The binder covers a largely helical surface on a transcriptional regulator from Burkholderiales. Hydrophobic and charged side chains near the target's N-terminus form one part of this surface, and a later helix end with its arginine-bearing loop forms the other.

Target sequence: MEKLLAFLNSLPKAERLELVTRCETSEGYLRKAISKRQKLGESLCINLDRESRGAVRCEDLRPDVDWAYLRSTQAPAPAQAPAAGEVDHG

The binder is a nanobody, which starts as: EVQLVESGGGLVQPGGSLRLSCAASGFNFEFFDMSWVRQAPGKGLEWVATIYPRGSEKYYVDSVKGRFTISRDNAKKSLYLQMNSLRAEDTAVYYCARVYPGSPPPPSGIDYSHRGQGTLVTVSS

This is the structural model for those sequences.
């Protein structure tokens, strides 16, 4: 989480807003999670990794998750996904 | 202050090689995509290559694929472009550029306002 804080602080305000919006979250939520040492959801970790272009990795955010296993498998064929919701607030 | 200083340009014959370097300072280099762009005489800027912060993800314009290799060393805050099999059409001023994370994928989204002064590569017999 320290790396996430340093990363957020390295961005200008406009670029930070665009990044958190693409991650389907908010700066306020992320800063609160850092301050409270709250675990980020896995989908949010993936979004942050993708949108930061790997500057902040899933392994940095949630070292308790076996990301290495997931990276070692081939993507399955496309299938219908169930509907899923994520709480976000801006 | 953000600074990007390119070096390694020069005059080379077709088929030759050059290695460009870019020294970065004044920002957290490891958090940013880095790109090489070039400007041929009398032309606009052309995107050449991009490397993501992790260093393993690399993208190239089609005209340089297989000839150019982008790399970075985050500990040294340095970006590199190895140029092999150079052609006359590669003649240009080459710039390194910083790209904020979350910008559109290359070739889009490059913020040319954060680039160095350039290094000239001339490919001529």
């Amino acid at each position: 989480m320290e790396k996430l804080l340093a990363f957020l602080n390295s961005l200008p305000k406009a670029e930070r807003l665009e990044l958190v919006t693409r991650c389907e979250t908010s700066e306020g939520y992320l800063r609160k999670a850092i301050s409270k040492r709250q675990k980020l959801g896995e989908s949010l970790c993936i979004n942050l990794d993708r949108e930061s272009r790997g500057a902040v990795r899933c392994e940095d955010l949630r070292p308790d998750v076996d990301w290495a296993y997931l990276r070692s498998t081939q993507a399955p064929a496309p299938a219908q996904a169930p509907a899923a919701g994520e709480v976000d607030h801006g | 202050e953000v600074q990007l200083v390119e070096s390694g340009g020069g005059l080379v014959q077709p088929g030759g090689s050059l290695r460009l370097s870019c020294a970065a300072s004044g920002f957290n280099f490891e958090f940013f995509d880095m790109s090489w762009v070039r400007q041929a005489p009398g032309k606009g800027l052309e995107w050449v290559a991009t490397i993501y912060p992790r260093g393993s993800e690399k993208y190239y314009v089609d005209s340089v694929k297989g000839r150019f290799t982008i790399s970075r060393d985050n500990a040294k805050k340095s970006l590199y472009l190895q140029m092999n099999s150079l052609r006359a059409e590669d003649t240009a001023v080459y710039y390194c550029a910083r790209v904020y994370p979350g910008s559109p994928p290359p070739p889009s989204g490059i913020d040319y306002s954060h680039r160095g002064q350039g290094t000239l590569v001339t490919v001529s017999s």

Numbering is sequential along each chain and follows no antibody scheme. The structures and all effects on binding described here come from computation, with no laboratory measurement behind them.

In the starting design, Phe31 of the binder's CDR1 lies against target Lys3, Ala6, Phe7 and Ala55. In CDR3, Tyr100 rests on target Pro12 and Glu15, and Pro101 on target Phe7, Leu11 and Ser52. All three binder loops meet at target Arg53: Asp33 forms a salt bridge with it, Tyr52 and Ser103 make hydrogen bonds, and Pro53 sits against it. Each step mutates the working design, meaning the best one so far.

Step 1, F31W, is predicted to diminish binding. The modelled nanobody no longer has a reliable position on the target. Tryptophan keeps the aromatic character of binder Phe31, but its larger ring may not fit the space bounded by target Lys3, Ala6, Phe7 and Ala55. The mutation is dropped.

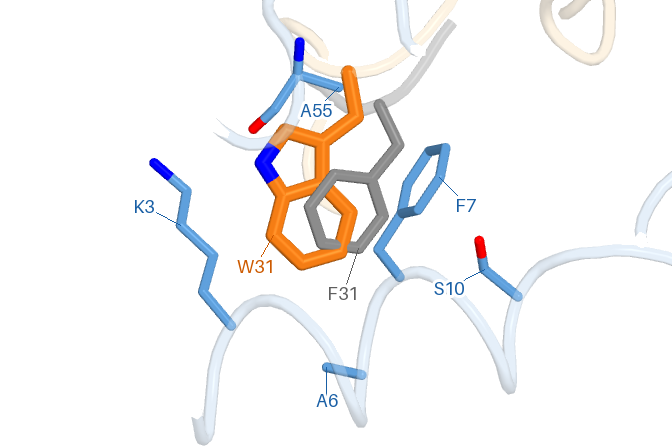
F31W beside target Lys3, Ala6, Phe7, Ser10 and Ala55, with the old side chain gray, the new one orange and target residues blue. Only one of the repeated predictions is pictured each time, with dashes for its possible hydrogen bonds; the text goes by what most predictions agree on, which may be fewer bonds.

Step 2 is D33W+P53A+P101L+S103Y, and predicted affinity is lower. Binder Asp33, Pro53 and Ser103 all engage target Arg53, so the set removes a complementary charge and adds large rings there, while also changing the residue that meets target Phe7 and Leu11. No dependable complex emerges, and no single mutation can be blamed. The starting design stays.

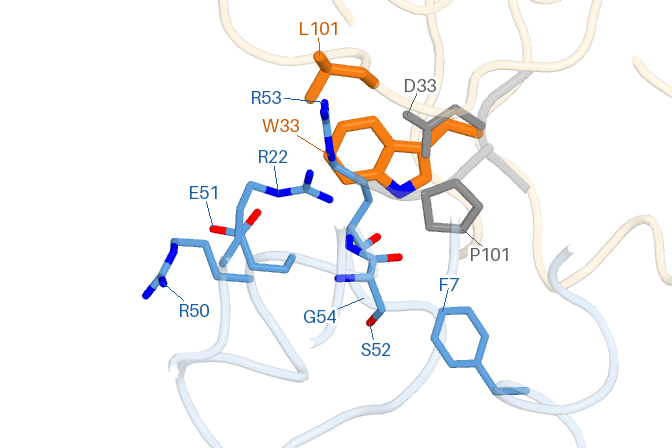
P101L and D33W, with the variant laid onto the earlier pose, near target Phe7, Arg22 and Arg50 through Gly54.

In step 3, F31W+F32L+G102L+S103V also lowers predicted affinity. Beforehand, binder Phe32 only grazes target Ser10, binder Gly102 brushes target Arg22, Glu51 and Arg53, and binder Ser103 has a backbone hydrogen bond to that last arginine. The variant's placement is uncertain. F31W is unfavorable alone and could account for the result, so little is learned about its companions. None is kept.

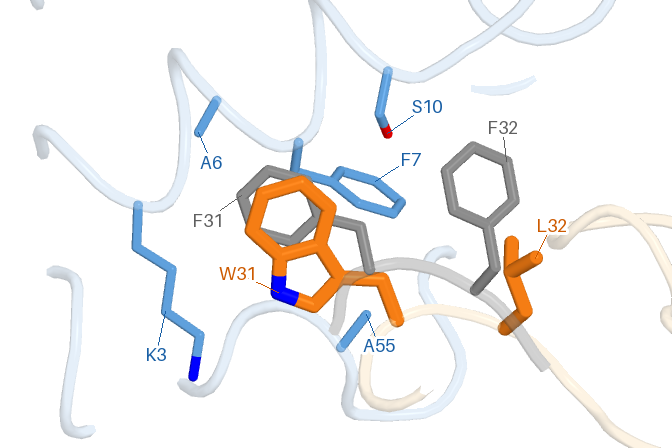
F31W and F32L with target Lys3, Ala6, Phe7, Ser10 and Ala55.

Step 4, P101V, is predicted to boost binding greatly. The nanobody shifts, and Val101 keeps the proline's contact with target Leu11, trades target Phe7 and Ser52 for Leu19, and makes a backbone hydrogen bond to target Glu15. Valine plausibly helps in two ways: its branched side chain suits the leucines, and it has the backbone NH that proline lacks.

Elsewhere, binder Asn28 settles against target Ser10, binder Phe32 meets target Leu11, and binder Arg98 forms a salt bridge with target Glu15, while binder Tyr100 leaves target Pro12. The P101V variant becomes the working design.

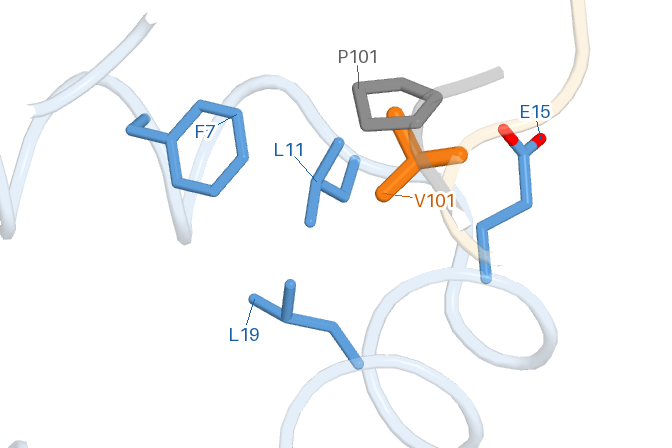
P101V, with the old binder laid onto the new pose, among target Phe7, Leu11, Glu15 and Leu19.

With N28T in step 5, predicted affinity is lower than the working design's. Threonine hardly reaches target Ser10, where asparagine sits snugly, and the nanobody moves. Binder Tyr52 and Tyr100 gain hydrogen bonds to target Arg53 and Glu18 respectively, but binder Gly102 loses its backbone hydrogen bond to target Arg22. The losses seem to outweigh the gains, and Asn28 stays.

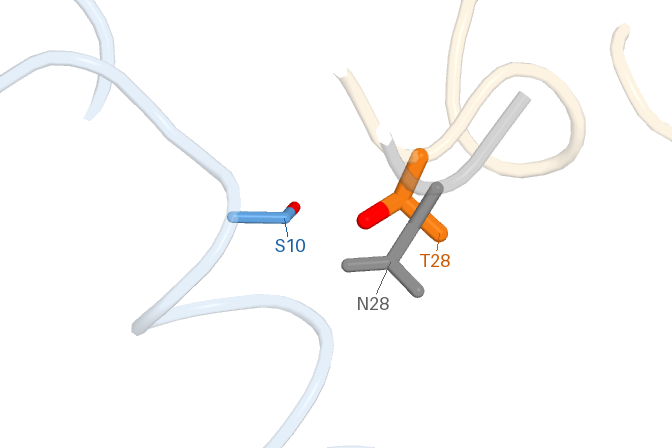
N28T next to target Ser10.

Step 6 makes V101N, and predicted affinity is much lower. Asparagine loses valine's contacts with target Leu11 and Leu19 and keeps only a faint touch on target Glu15. As the pose changes, binder Asn28 and Phe31 leave target Ser10 and binder Phe32 leaves target Leu11. New bonds from binder Arg54 to target Asp49 and Arg53 do not compensate. Since asparagine also has a backbone NH, valine's advantage probably depends on its hydrophobic side chain, and valine is retained.

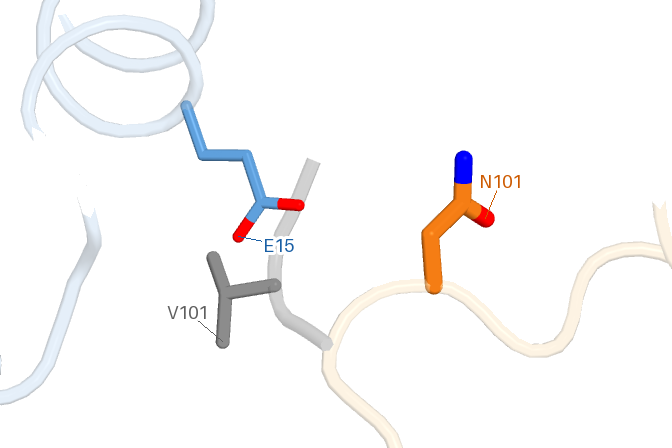
V101N, with the old binder laid onto the new pose, beside target Glu15.

Y52L, in step 7, is predicted to diminish binding sharply. Binder Tyr52 lies against target Arg53, and with leucine there the complex cannot be modelled with confidence. An aromatic ring offers arginine a flat face for stacking and cation–π attraction, which may be what leucine fails to supply. The working design keeps its tyrosine.

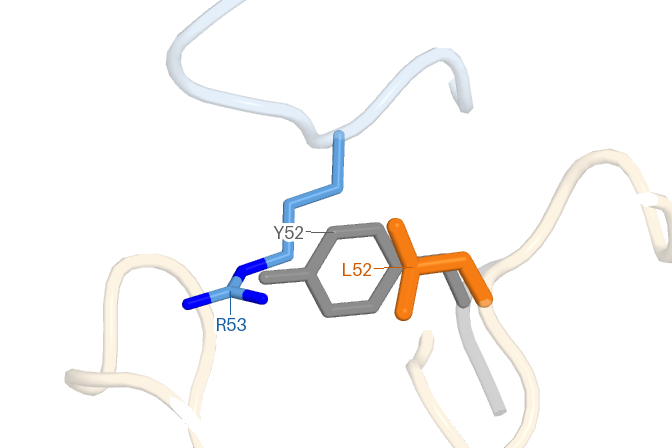
Y52L beside target Arg53.

Step 8 combines N28S+Y52R+Y59L+P104N and gives far lower predicted affinity. In the working design, binder Asn28, Tyr52 and Tyr59 contact target Ser10, Arg53 and His89 respectively, and binder Pro104 skims target Arg53. The variant finds no settled pose and is discarded. Replacing a ring with a positive charge beside the target's arginine is a likely cause, though it is not tested alone.

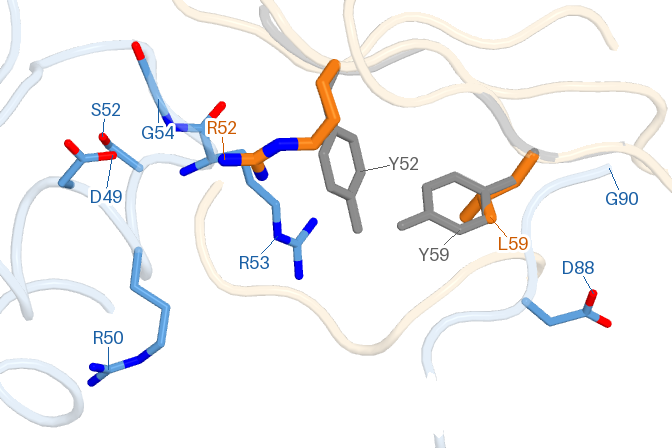
Y52R and Y59L, with the variant laid onto the earlier pose, near target Asp49, Arg50, Ser52, Arg53, Gly54, Asp88 and Gly90.

For step 9, F31Y+D33E+Y52M+Y100N, predicted affinity is again much lower. The mutations reach across the interface, altering the binder ring on target Phe7, the acid and ring at target Arg53, and the ring on target Glu15. No trustworthy structure shows what replaces these contacts. Losing the aromatic at binder position 52 would fit step 7, but the others may contribute. The set is dropped.

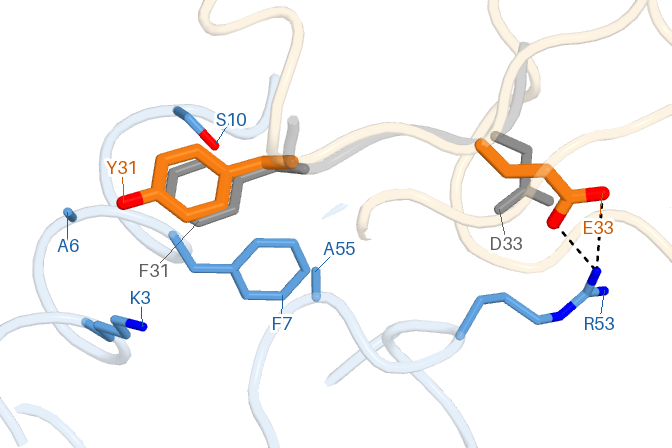
F31Y and D33E with target Lys3, Ala6, Phe7, Ser10, Arg53 and Ala55.

Step 10, F31L+F32M+R54K+P105S, is predicted to diminish binding severely. It removes the binder phenylalanines that cover target Phe7, Ser10 and Leu11, changes the arginine lying against target Gly54 and Arg57, and replaces a proline at the fringe of target Arg53. Lost aromatic surface is a reasonable suspect, but the variant's pose is too uncertain to confirm it. The working design is unchanged.

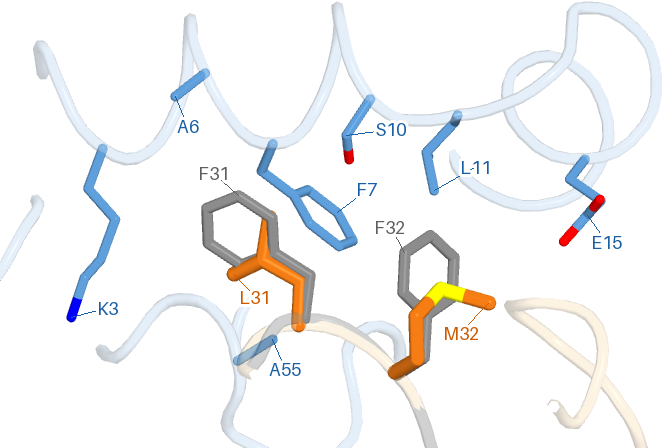
F31L and F32M, with the variant laid onto the earlier pose, near target Lys3, Ala6, Phe7, Ser10, Leu11, Glu15 and Ala55.

Y52R+Y59M+Y100T+S103D follows in step 11, with far lower predicted affinity. The original binder residues contact target Arg53, His89 and Glu15, and their replacements yield no convincing complex. As in step 8, an arginine at binder position 52 could repel target Arg53, although its effect cannot be separated from the rest. Nothing carries forward.

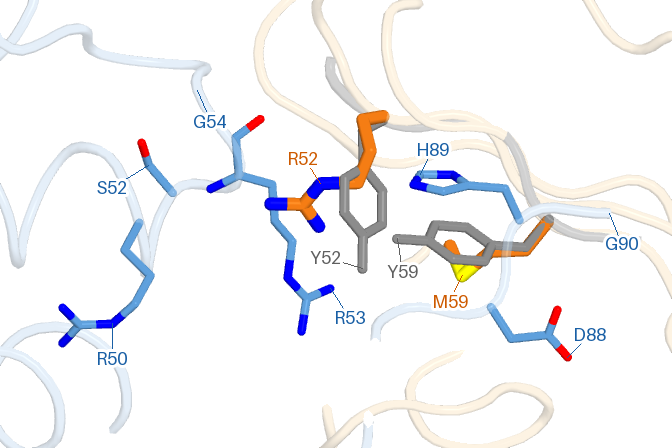
Y52R and Y59M, with the variant laid onto the earlier pose, near target Arg50, Ser52 through Gly54, and Asp88 through Gly90.

Step 12, D33G, leaves predicted affinity about the same. Glycine gives up the salt bridge to target Arg53 and makes no lasting contact. Binder Asn28 and Phe32 also lose their hold on target Ser10 and Leu11. Meanwhile, binder Arg54 leaves the like-charged target Arg57, gaining a salt bridge to target Asp49 and a backbone hydrogen bond with target Arg53. The aspartate's bridge therefore appears either to be worth little or to be offset by this rearrangement. With no gain, the working design keeps Asp33.

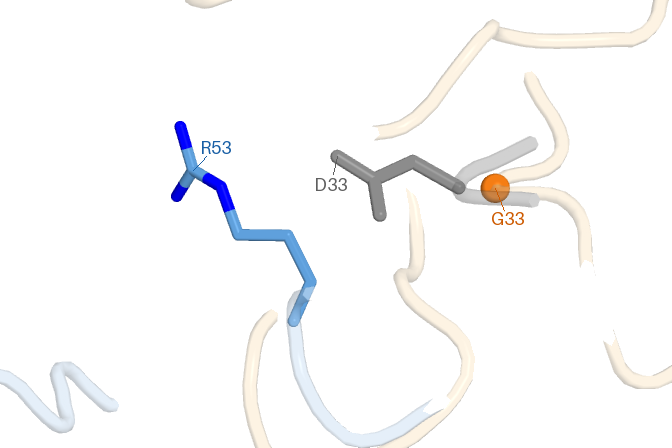
D33G beside target Arg53.

Step 13 applies F31W in the presence of Val101, and predicted affinity is much lower. Binder Phe31 now touches target Ser10 as well as Lys3, Ala6, Phe7 and Ala55, and tryptophan again leaves the pose unresolved. A loss in both backgrounds supports the idea that this site has limited room, and phenylalanine stays.

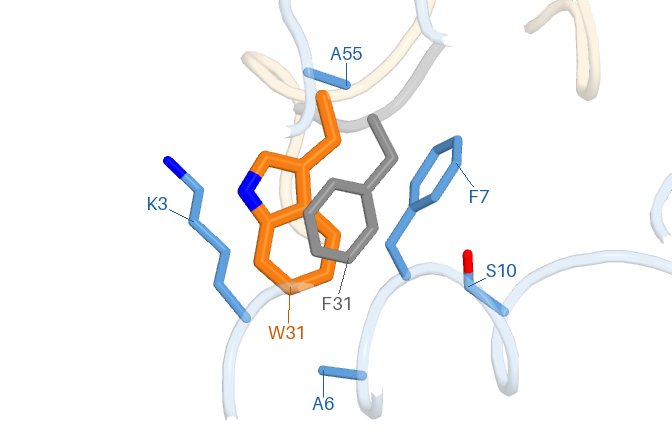
F31W among target Lys3, Ala6, Phe7, Ser10 and Ala55.

In step 14, D33W is predicted to diminish binding greatly. The aspartate's pairing with target Arg53 is gone, and the nanobody has no reliable placement. Because glycine removes the same charge at no clear cost, tryptophan's bulk is the likelier problem. The mutation is not kept.

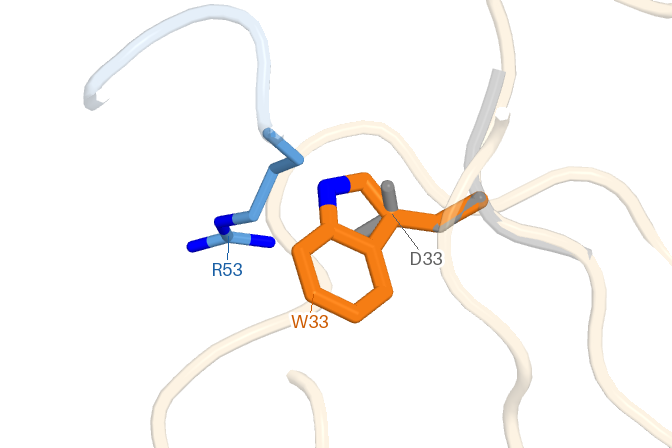
D33W, with the variant laid onto the earlier pose, beside target Arg53.

Step 15 introduces R54W, and predicted affinity falls steeply. Binder Arg54 lies against target Gly54 and Arg57, so tryptophan removes a close pairing of positive charges, yet no well-defined complex results. The contacts do not settle why, though this loop may accommodate a flexible, polar chain better than a broad, rigid ring. Arginine remains.

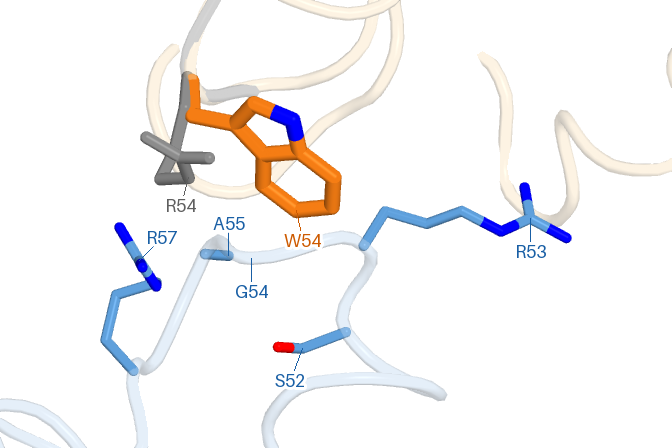
R54W, with the variant laid onto the earlier pose, near target Ser52, Arg53, Gly54, Ala55 and Arg57.

Step 16 combines N28T+D33S+V99N+Y100R, and predicted affinity is much higher. Binder Arg100 keeps the tyrosine's contact with target Glu15 and adds a salt bridge to target Glu18. Binder Thr28 and Ser33 only brush target Ser10 and Arg53 respectively, and binder Asn99, like the valine before it, scarcely meets target Glu15. The salt bridges from binder Asp33 to target Arg53 and from binder Arg98 to target Glu15 are both lost.

A positive charge against this acidic helix face is the most plausible source of the gain, but Y100R is never tested alone, so the credit belongs to the set. All four mutations enter the working design, including N28T, which is unfavorable by itself in step 5.

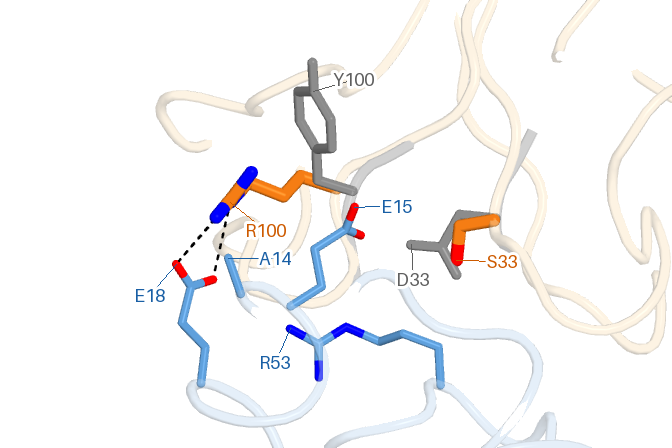
Y100R and D33S with target Ala14, Glu15, Glu18 and Arg53.

The best design overall carries N28T+D33S+V99N+Y100R+P101V. Its predicted affinity is far higher than the starting design's, and its interface is modelled with confidence.

Final sequence: EVQLVESGGGLVQPGGSLRLSCAASGFTFEFFSMSWVRQAPGKGLEWVATIYPRGSEKYYVDSVKGRFTISRDNAKKSLYLQMNSLRAEDTAVYYCARNRVGSPPPPSGIDYSHRGQGTLVTVSS

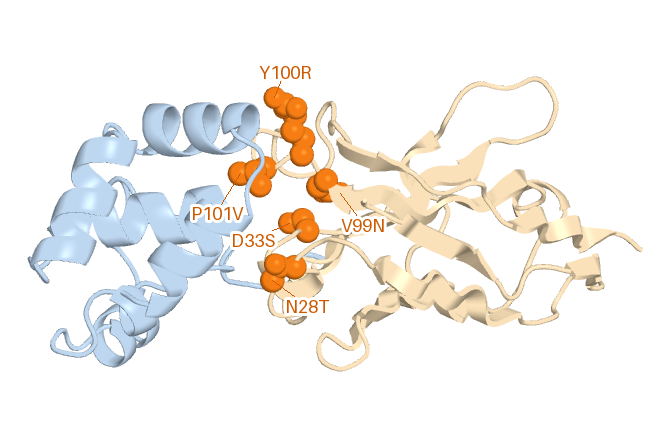
The whole final complex, with the target pale blue, the binder pale orange and the side chains that differ from the start as orange spheres.

Against this target, the predictions favor a compact hydrophobic side chain at binder position 101, where valine meets target Leu11 and Leu19 and allows a backbone hydrogen bond to target Glu15. Next to it they favor binder Arg100 facing target Glu15 and Glu18, although that evidence comes from a combined change. They also favor keeping the binder's aromatic contacts: Phe31 on the target helix around Phe7, Tyr52 against target Arg53 and, less directly tested, Phe32 on target Leu11. Binder Pro53, Arg54 and Ser103 complete the contact with the target loop that begins at Arg53.

Binder position 33 can do without its charge when the replacement is small, as glycine and serine are. The changes to avoid, by these predictions, are tryptophan at binder positions 31, 33 or 54, loss of the ring at 52, and a polar side chain such as asparagine at 101.